The target is a RelE/ParE family toxin from a type II toxin-antitoxin system of Inquilinus. The binding site lies almost entirely on its helices, and the binder is a nanobody of 117 residues.

Target sequence: MPPAQQNLAEIVGYIATDNSVAVAYEVHGEITGQVDHLRDNPYLGRLGRIRGTRELVINRTPYIAAYRIVGDVVQVIRVQHGAQRWPRRF

Starting nanobody: QVQLQESGGGLVQPGGSLRLSCAASGSIKYINDGGWYRQAPGKQRELVAAILYGWLILYADSVKGRFTISRDNAKNTVYLQMNSLKPEDTAVYYCTAHPGSDTKKYWGQGTQVTVSS

Predicted starting complex, target first:
């Protein structure tokens, strides 16, 4: 989904500037790899703070992926730092 | 299982060029993220370049403008074009890849690049 990819690119850019390109690369790999598991295990994440969504905690990172299940398709809505305030709706 | 095989290393004079290739094989349909690290004797391993999603590119400051990373999805291969090589680029270069649907990052065996007169 374009919004989630753009959101992740912003995170990667932030880490690359604030820390290092190596850390940005590692964090990107953790997020995308763990999110990809949702394809075969869509209910792996917990019920989300926003109605109709679920949340996958990205192990070894401070990030959480918000997603929804529409039929047989997992739609990743947003990747966000777990300490940030979440909107009441998407 | 995914195996990564580097090629293209060797001895080159300062100012020369080399093109490294990293071919992925095994249980892989595509490379989601690919990268190159290098390690010189007595130094810590450092990221040289990475290509994420096939479009988001990261470079170490020391190689910007001289090295170009790219990916060929049809061949499951990541390339590192190295131009204007300097003696300080001498190192073992390691390919890495994160294939889709697998959280594990895979490493190649390394290929030696030596830049010397």
């Amino acid at each position: 989904m374009p919004p989630a990819q753009q959101n992740l690119a912003e995170i990667v850019g932030y880490i690359a500037t604030d820390n290092s390109v190596a850390v940005a690369y590692e964090v990107h790999g953790e997020i995308t790899g763990q999110v990809d598991h949702l394809r075969d295990n869509p209910y792996l994440g917990r019920l989300g703070r926003i109605r109709g969504t679920r949340e996958l905690v990205i192990n070894r990172t401070p990030y959480i992926a918000a997603y929804r299940i529409v039929g047989d398709v997992v739609q990743v809505i947003r990747v966000q730092h777990g300490a940030q305030r979440w909107p009441r709706r998407f | 299982q995914v195996q990564l095989q580097e090629s293209g290393g060797g001895l080159v004079q300062p100012g020369g060029s080399l093109r490294l290739s990293c071919a992925a094989s095994g249980s892989i349909k595509y490379i989601n993220d690919g990268g190159w690290y290098r390690q010189a004797p007595g130094k810590q391993r450092e990221l040289v370049a990475a290509i994420l999603y096939g479009w988001l590119i990261l470079y170490a400051d020391s190689v910007k403008g001289r090295f170009t990373i790219s990916r060929d999805n049809a061949k499951n291969t990541v390339y590192l074009q190295m131009n204007s090589l300097k003696p300080e680029d001498t190192a073992v270069y390691y390919c890495t890849a994160h294939p889709g649907s697998d959280t594990k990052k895979y490493w190649g065996q390394g290929t030696q690049v030596t830049v010397s007169s």

The site runs from a largely hydrophobic patch around target Val12, Val21 and Tyr25 to a more polar stretch including Glu26, His28 and Asp36. The nanobody meets it with its three variable loops (CDR1 to CDR3) and some framework residues. Numbering is sequential along each chain and follows no antibody scheme. All structures and outcomes here are computed predictions, plausible but untested by experiment. Each mutant is made from, and compared with, the working design, meaning the best one so far.

## Mutant 1: Lys105Arg

Lys105Arg, in CDR3, leaves predicted affinity about the same and is not kept. The lysine forms a salt bridge with target Glu26, whereas the arginine, though also positive, lies against target Tyr25. The exchange, along with shifts in other contacts, appears to even out.

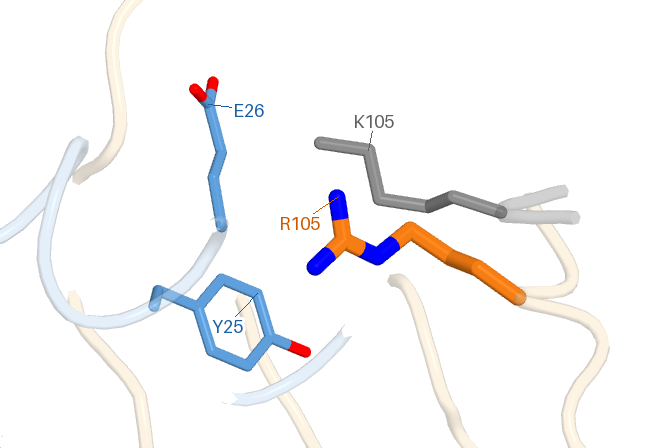
Lys105Arg beside target Tyr25 and Glu26, with the old side chain gray, the new one orange and target residues blue. In every panel, a dashed line is a polar contact in that particular model; only those that persist from model to model count as bonds in the text.

## Mutant 2: Tyr59Lys

With Tyr59Lys, in CDR2, the modelled interface is essentially unchanged, and the tyrosine stays. Either side chain only grazes target Val21, which probably explains why such different chemistry matters so little.

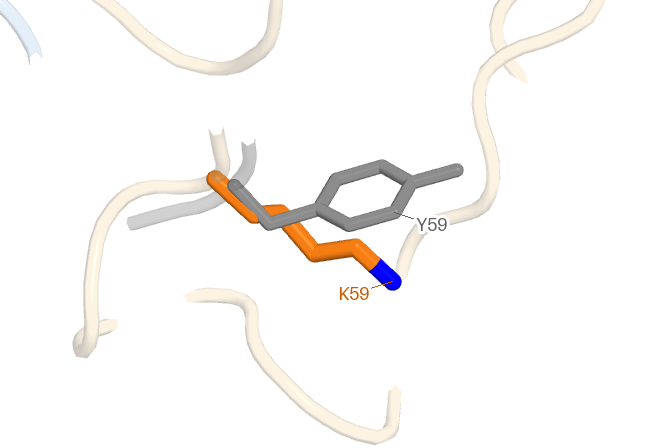
Tyr59Lys, with no target residue near enough to be drawn.

## Mutant 3: Tyr30Asp + Leu52Asn

Tyr30Asp + Leu52Asn decreases predicted affinity sharply and is discarded. Binder Tyr30, in CDR1, hardly reaches target Arg39, but Leu52, in CDR2, nestles among target Val12, Tyr25 and His28. The mutant cannot be placed reliably on the target. A polar amide at that largely nonpolar contact is the likelier cause, although the two mutations are not separated here.

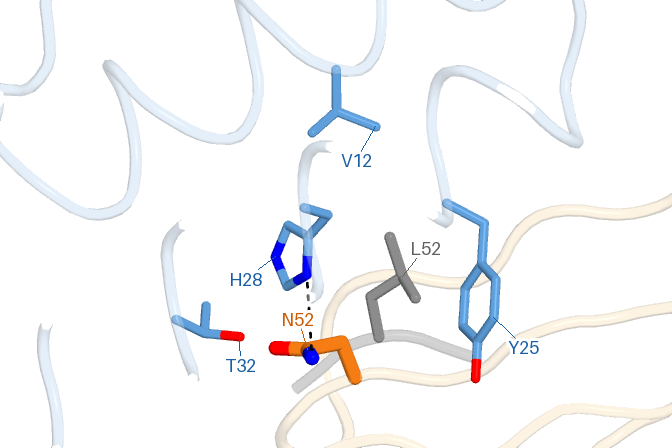
Leu52Asn among target Val12, Tyr25, His28 and Thr32.

## Mutant 4: Leu52His

The modelled interface deteriorates severely with Leu52His, so the leucine is retained. No dependable binding geometry remains. Histidine is flatter and more polar than leucine, and presumably cannot reproduce its fit against target Val12, Tyr25 and His28. This time the loss traces to position 52 alone.

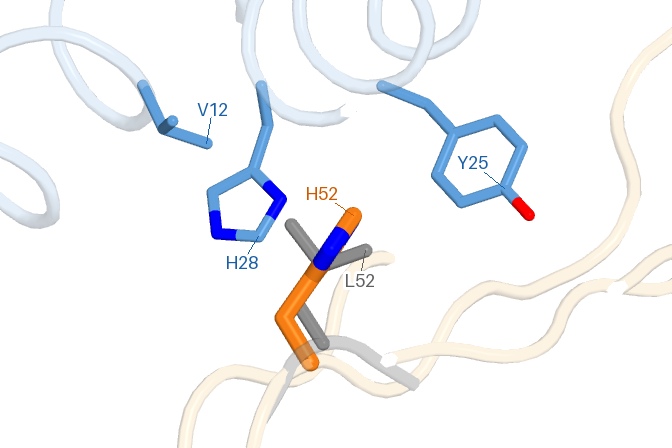
Leu52His with target Val12, Tyr25 and His28.

## Mutant 5: Leu58Val + Thr103Ser

Leu58Val + Thr103Ser brings a large decrease in predicted affinity and is dropped. In the working design, CDR2 Leu58 touches target Val12, Val21 and Tyr25, while CDR3 Thr103 rests against target Gly33, Gln34 and His37. Each mutation removes just one carbon, yet the nanobody's placement becomes uncertain. Looser packing at either position could be responsible.

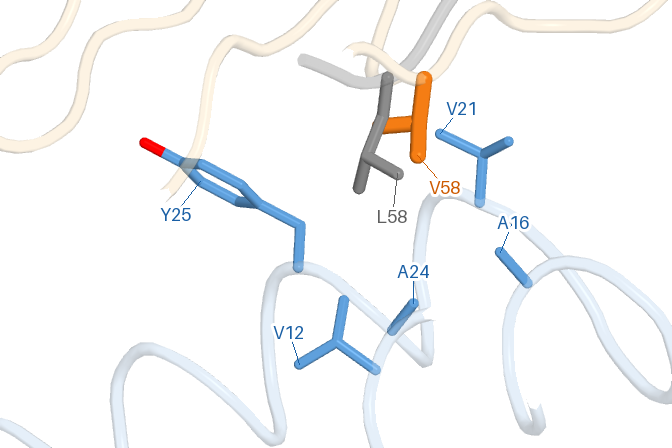
Leu58Val facing target Val12, Ala16, Val21, Ala24 and Tyr25.

## Mutant 6: Thr96Leu

Predicted affinity decreases with Thr96Leu, in CDR3, and the mutation is set aside. Threonine makes a hydrogen bond to target Tyr25, while leucine, lacking a hydroxyl, offers only nonpolar contact. The bond from binder Tyr37 to target Glu26 also disappears, as does some packing against target Ala22 and Val12, suggesting that the added bulk disturbs the surrounding fit.

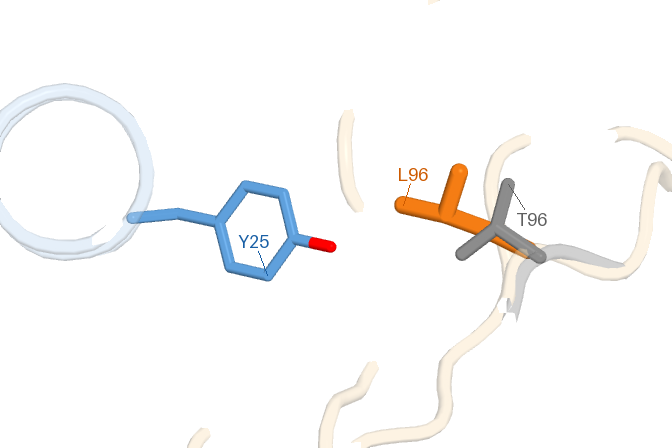
Thr96Leu at target Tyr25, with the old binder superimposed on the new pose.

## Mutant 7: Leu58Phe

Leu58Phe makes the modelled interface deteriorate greatly and is not adopted. Leucine fits against target Val12, Val21 and Tyr25, but phenylalanine yields no trustworthy complex. Both are hydrophobic, so this patch seems to select for size and shape as well.

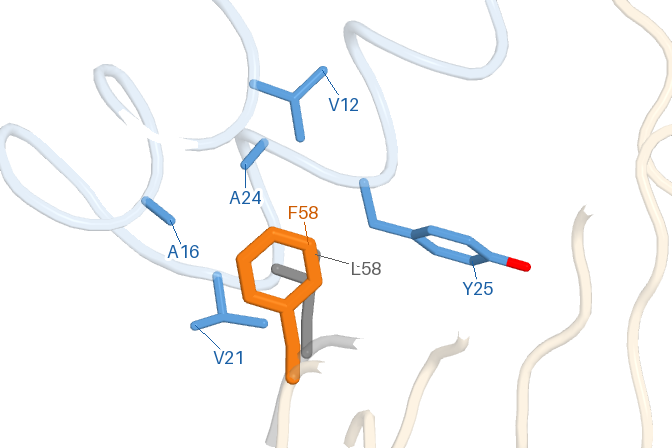
Leu58Phe near target Val12, Ala16, Val21, Ala24 and Tyr25.

## Mutant 8: Ala50Ser

With Ala50Ser, in CDR2, predicted affinity decreases steeply, and the alanine stays. Its methyl group touches target Tyr25, while the serine mutant has no well-defined binding position. A plausible reading is that this spot offers neither room nor a suitable partner for an added hydroxyl.

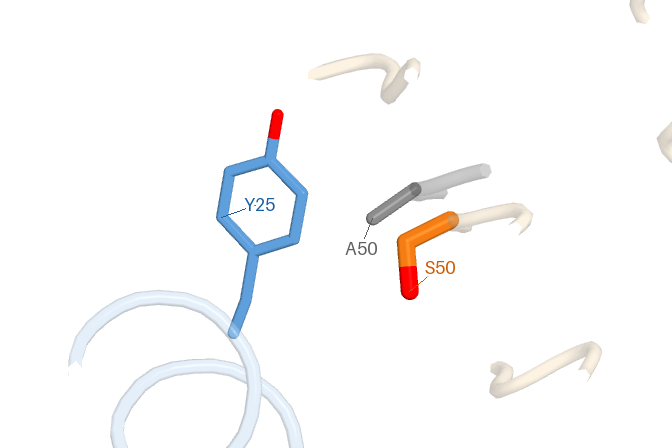
Ala50Ser next to target Tyr25.

## Mutant 9: Thr103Leu

The modelled interface deteriorates with Thr103Leu, which is not carried forward. Threonine lies along target Gly33, Gln34 and His37, whereas leucine meets target Asp36, a charged residue poorly matched to a hydrocarbon. Binder Leu52 and Leu58 also lose touch with target Val12, so this CDR3 mutation may unsettle CDR2.

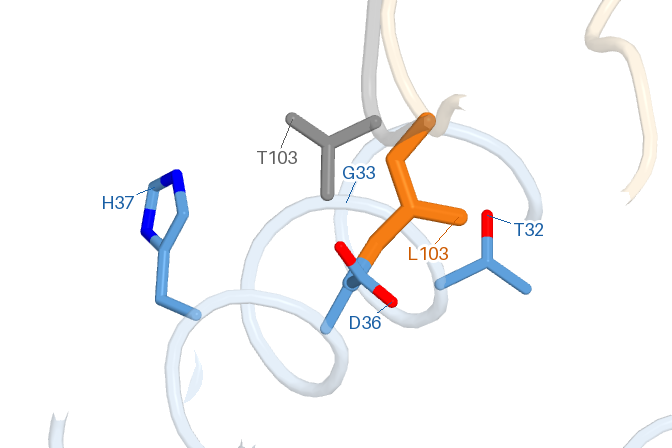
Thr103Leu with target Thr32, Gly33, Asp36 and His37, the old binder overlaid on the new pose.

## Mutant 10: Ser101Gly

Predicted affinity increases with Ser101Gly, in CDR3, and this mutant becomes the working design. Both residues hydrogen-bond to target Asp36 through the backbone, so the contacts do not explain the gain. Glycine permits backbone angles that other residues resist, and might let the loop sit with less strain.

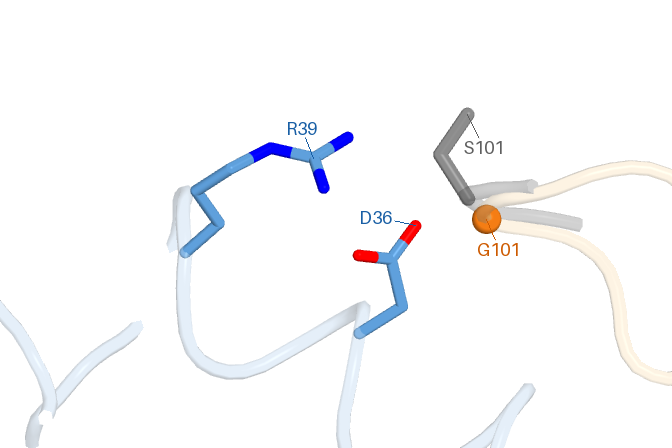
Ser101Gly near target Asp36 and Arg39.

## Mutant 11: Tyr53Ser + Pro99Leu

Tyr53Ser + Pro99Leu improves the modelled interface, and both mutations are kept. In CDR2, Tyr53 spreads across target Gln5, Leu8, His28 and Thr32, whereas the small serine makes a hydrogen bond to His28. Position 99, in CDR3, has no consistent target contact before or after.

Elsewhere, binder Trp55 gains contact with target Ala9, but binder Gly35 and Leu58 lose their interactions with target Tyr25, and binder Tyr37 loses its bond to target Glu26. The new hydrogen bond or a loop freed from proline's rigidity could outweigh these losses, but neither mutation can be credited alone.

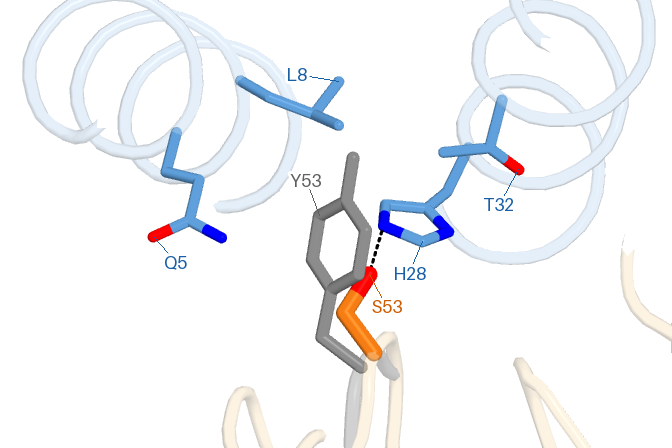
Tyr53Ser with target Gln5, Leu8, His28 and Thr32.

## Mutant 12: Lys105Leu

Lys105Leu increases predicted affinity and joins the working design. By now the lysine touches target Tyr25 as well as forming its salt bridge with Glu26. Leucine keeps only the Tyr25 contact, while binder Gly35 and Thr96 gain backbone hydrogen bonds to that tyrosine and binder Trp55 reaches target Gln5. An exposed salt bridge is often worth little because water competes for both charges. Since arginine earlier reached Tyr25 without benefit, a compact nonpolar neighbor may suit the ring better.

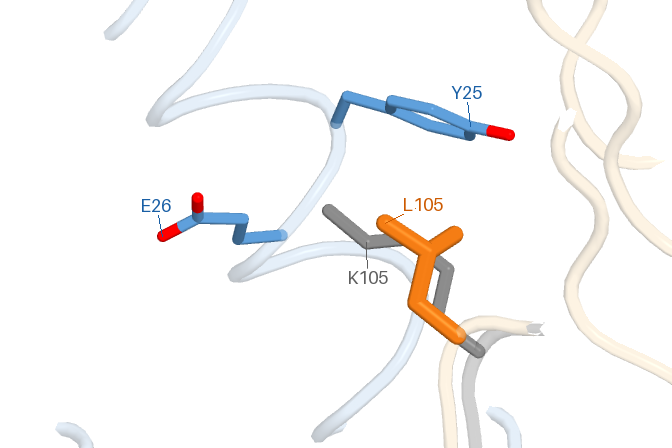
Lys105Leu beside target Tyr25 and Glu26.

## Mutant 13: His98Arg

With His98Arg, in CDR3, the modelled interface deteriorates, so the histidine remains. It contacts target Tyr25 and Gly29, while arginine keeps only Gly29. Binder Asp33 also stops packing against Tyr25, and binder Thr96 loses its backbone bond to it. The compact ring probably fits this helix surface better than a long, charged chain.

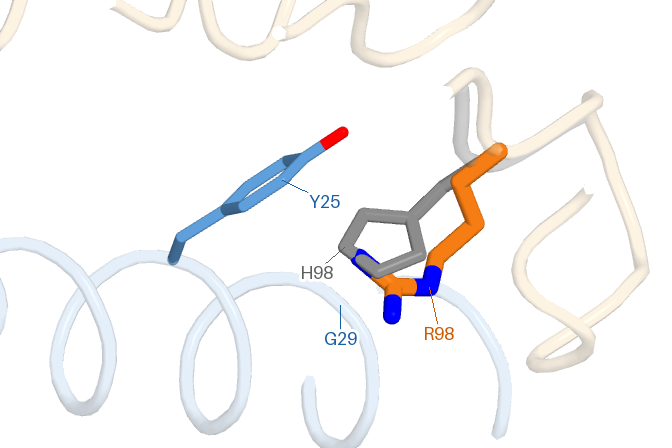
His98Arg against target Tyr25 and Gly29.

## Mutant 14: Ala50Gly

Predicted affinity holds roughly steady with Ala50Gly, and the working design is unchanged. Glycine gives up the methyl contact with target Tyr25, but binder Leu58 regains that ring and binder Asn32 bonds to target Thr32, perhaps in compensation. Taken with Ala50Ser, this suggests that the position tolerates losing an atom more readily than gaining a polar one.

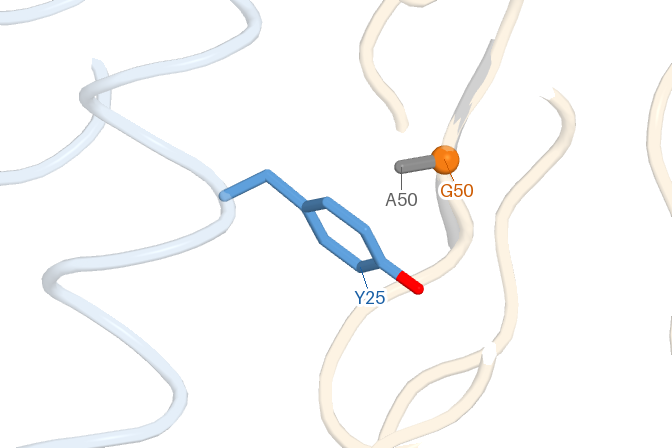
Ala50Gly next to target Tyr25.

## Mutant 15: Gly35Lys + Asp102Ala

Gly35Lys + Asp102Ala causes the modelled interface to deteriorate drastically and is discarded. Gly35, in CDR1, makes a backbone hydrogen bond to target Tyr25, while Asp102, in CDR3, merely brushes target Gly33. The mutant gives no reliable complex to inspect. A long lysine could well crowd Tyr25, though a contribution from Asp102Ala cannot be excluded.

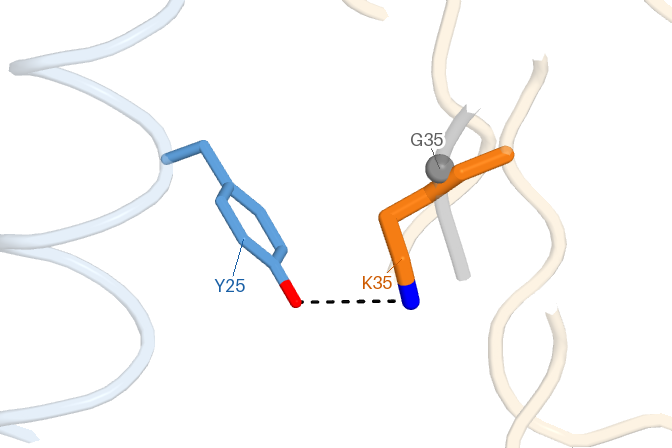
Gly35Lys at target Tyr25.

## Mutant 16: Trp55His + Thr103Leu

Predicted affinity decreases with Trp55His + Thr103Leu, and neither is kept. The broad tryptophan ring in CDR2 covers target Gln5 and Ala9, whereas histidine finds no lasting contact. At position 103, threonine touches target Glu30 and Gly33, and leucine touches Gly33, Gln34 and His37. Hydrogen bonds also rearrange, with binder Asp33 switching from target His28 to Tyr25. Thr103Leu was unfavorable alone in an earlier design, so the lost tryptophan need not be the whole cause.

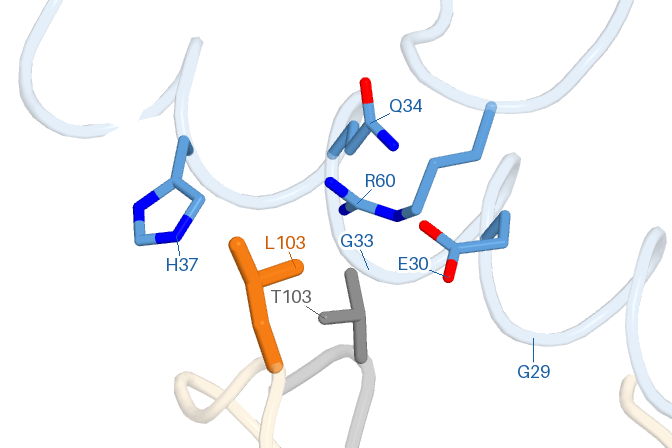
Thr103Leu among target Gly29, Glu30, Gly33, Gln34, His37 and Arg60.

## Mutant 17: Thr96Met

Thr96Met produces a large decrease in predicted affinity and is dropped. The threonine now holds target Tyr25 through both backbone and side-chain hydrogen bonds, while methionine leaves the binding arrangement unresolved. Like leucine, it is larger and has no hydroxyl, so crowding, the missing bond or both may be at work.

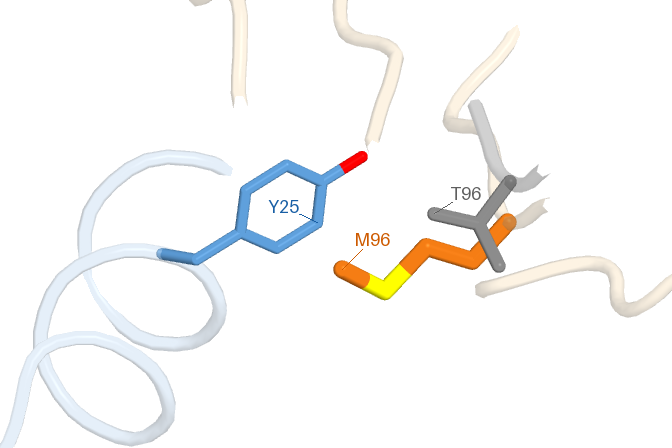
Thr96Met beside target Tyr25.

## The final design

The best design overall is mutant 12, which carries Tyr53Ser + Pro99Leu + Ser101Gly + Lys105Leu. Its predicted affinity is far higher than that of the starting nanobody, and its interface is modelled with confidence.

Final nanobody: QVQLQESGGGLVQPGGSLRLSCAASGSIKYINDGGWYRQAPGKQRELVAAILSGWLILYADSVKGRFTISRDNAKNTVYLQMNSLKPEDTAVYYCTAHLGGDTKLYWGQGTQVTVSS

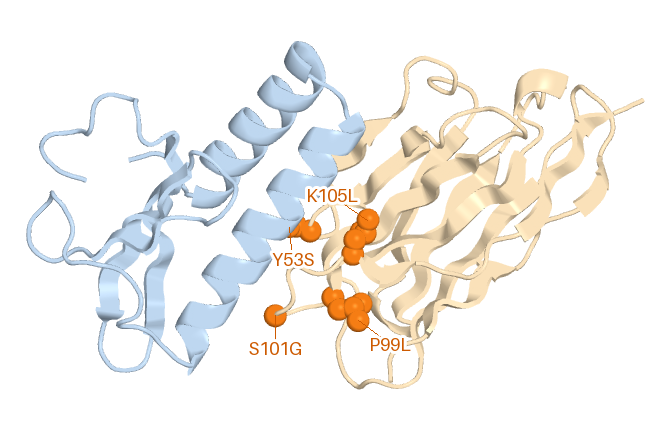
The whole final complex, with the target pale blue, the binder pale orange and side chains that differ from the start as orange spheres.

## What this target wants

The predictions favor a binder that closely surrounds target Tyr25. Small binder residues, Gly35 and Thr96, supply hydrogen bonds to it, while Asp33, Tyr37, Leu47, Ala50, Leu52, His98 and Leu105 pack around it. Position 50 accepts alanine or glycine, and at 105 leucine is preferred to a salt-bridging lysine.

Binder leucines 47, 52, 56 and 58, together with Trp55, cover the hydrophobic surface formed by target Ala9, Val12, Val21 and Ala22. On the polar side, binder Asp33 and Ser53 bond to target His28, binder Thr103 rests against target Glu30 and Gly33, and binder Gly101 makes backbone bonds with target Asp36 and His37. The evidence for Ser53 and Leu99 applies only to the pair.

The predictions argue against polar replacements at binder positions 50 and 52, phenylalanine at 58, larger nonpolar side chains at 96 and 103, and arginine at 98. Lysine at 35, histidine at 55 and valine at 58 are also suspect, although each appears only alongside a second mutation.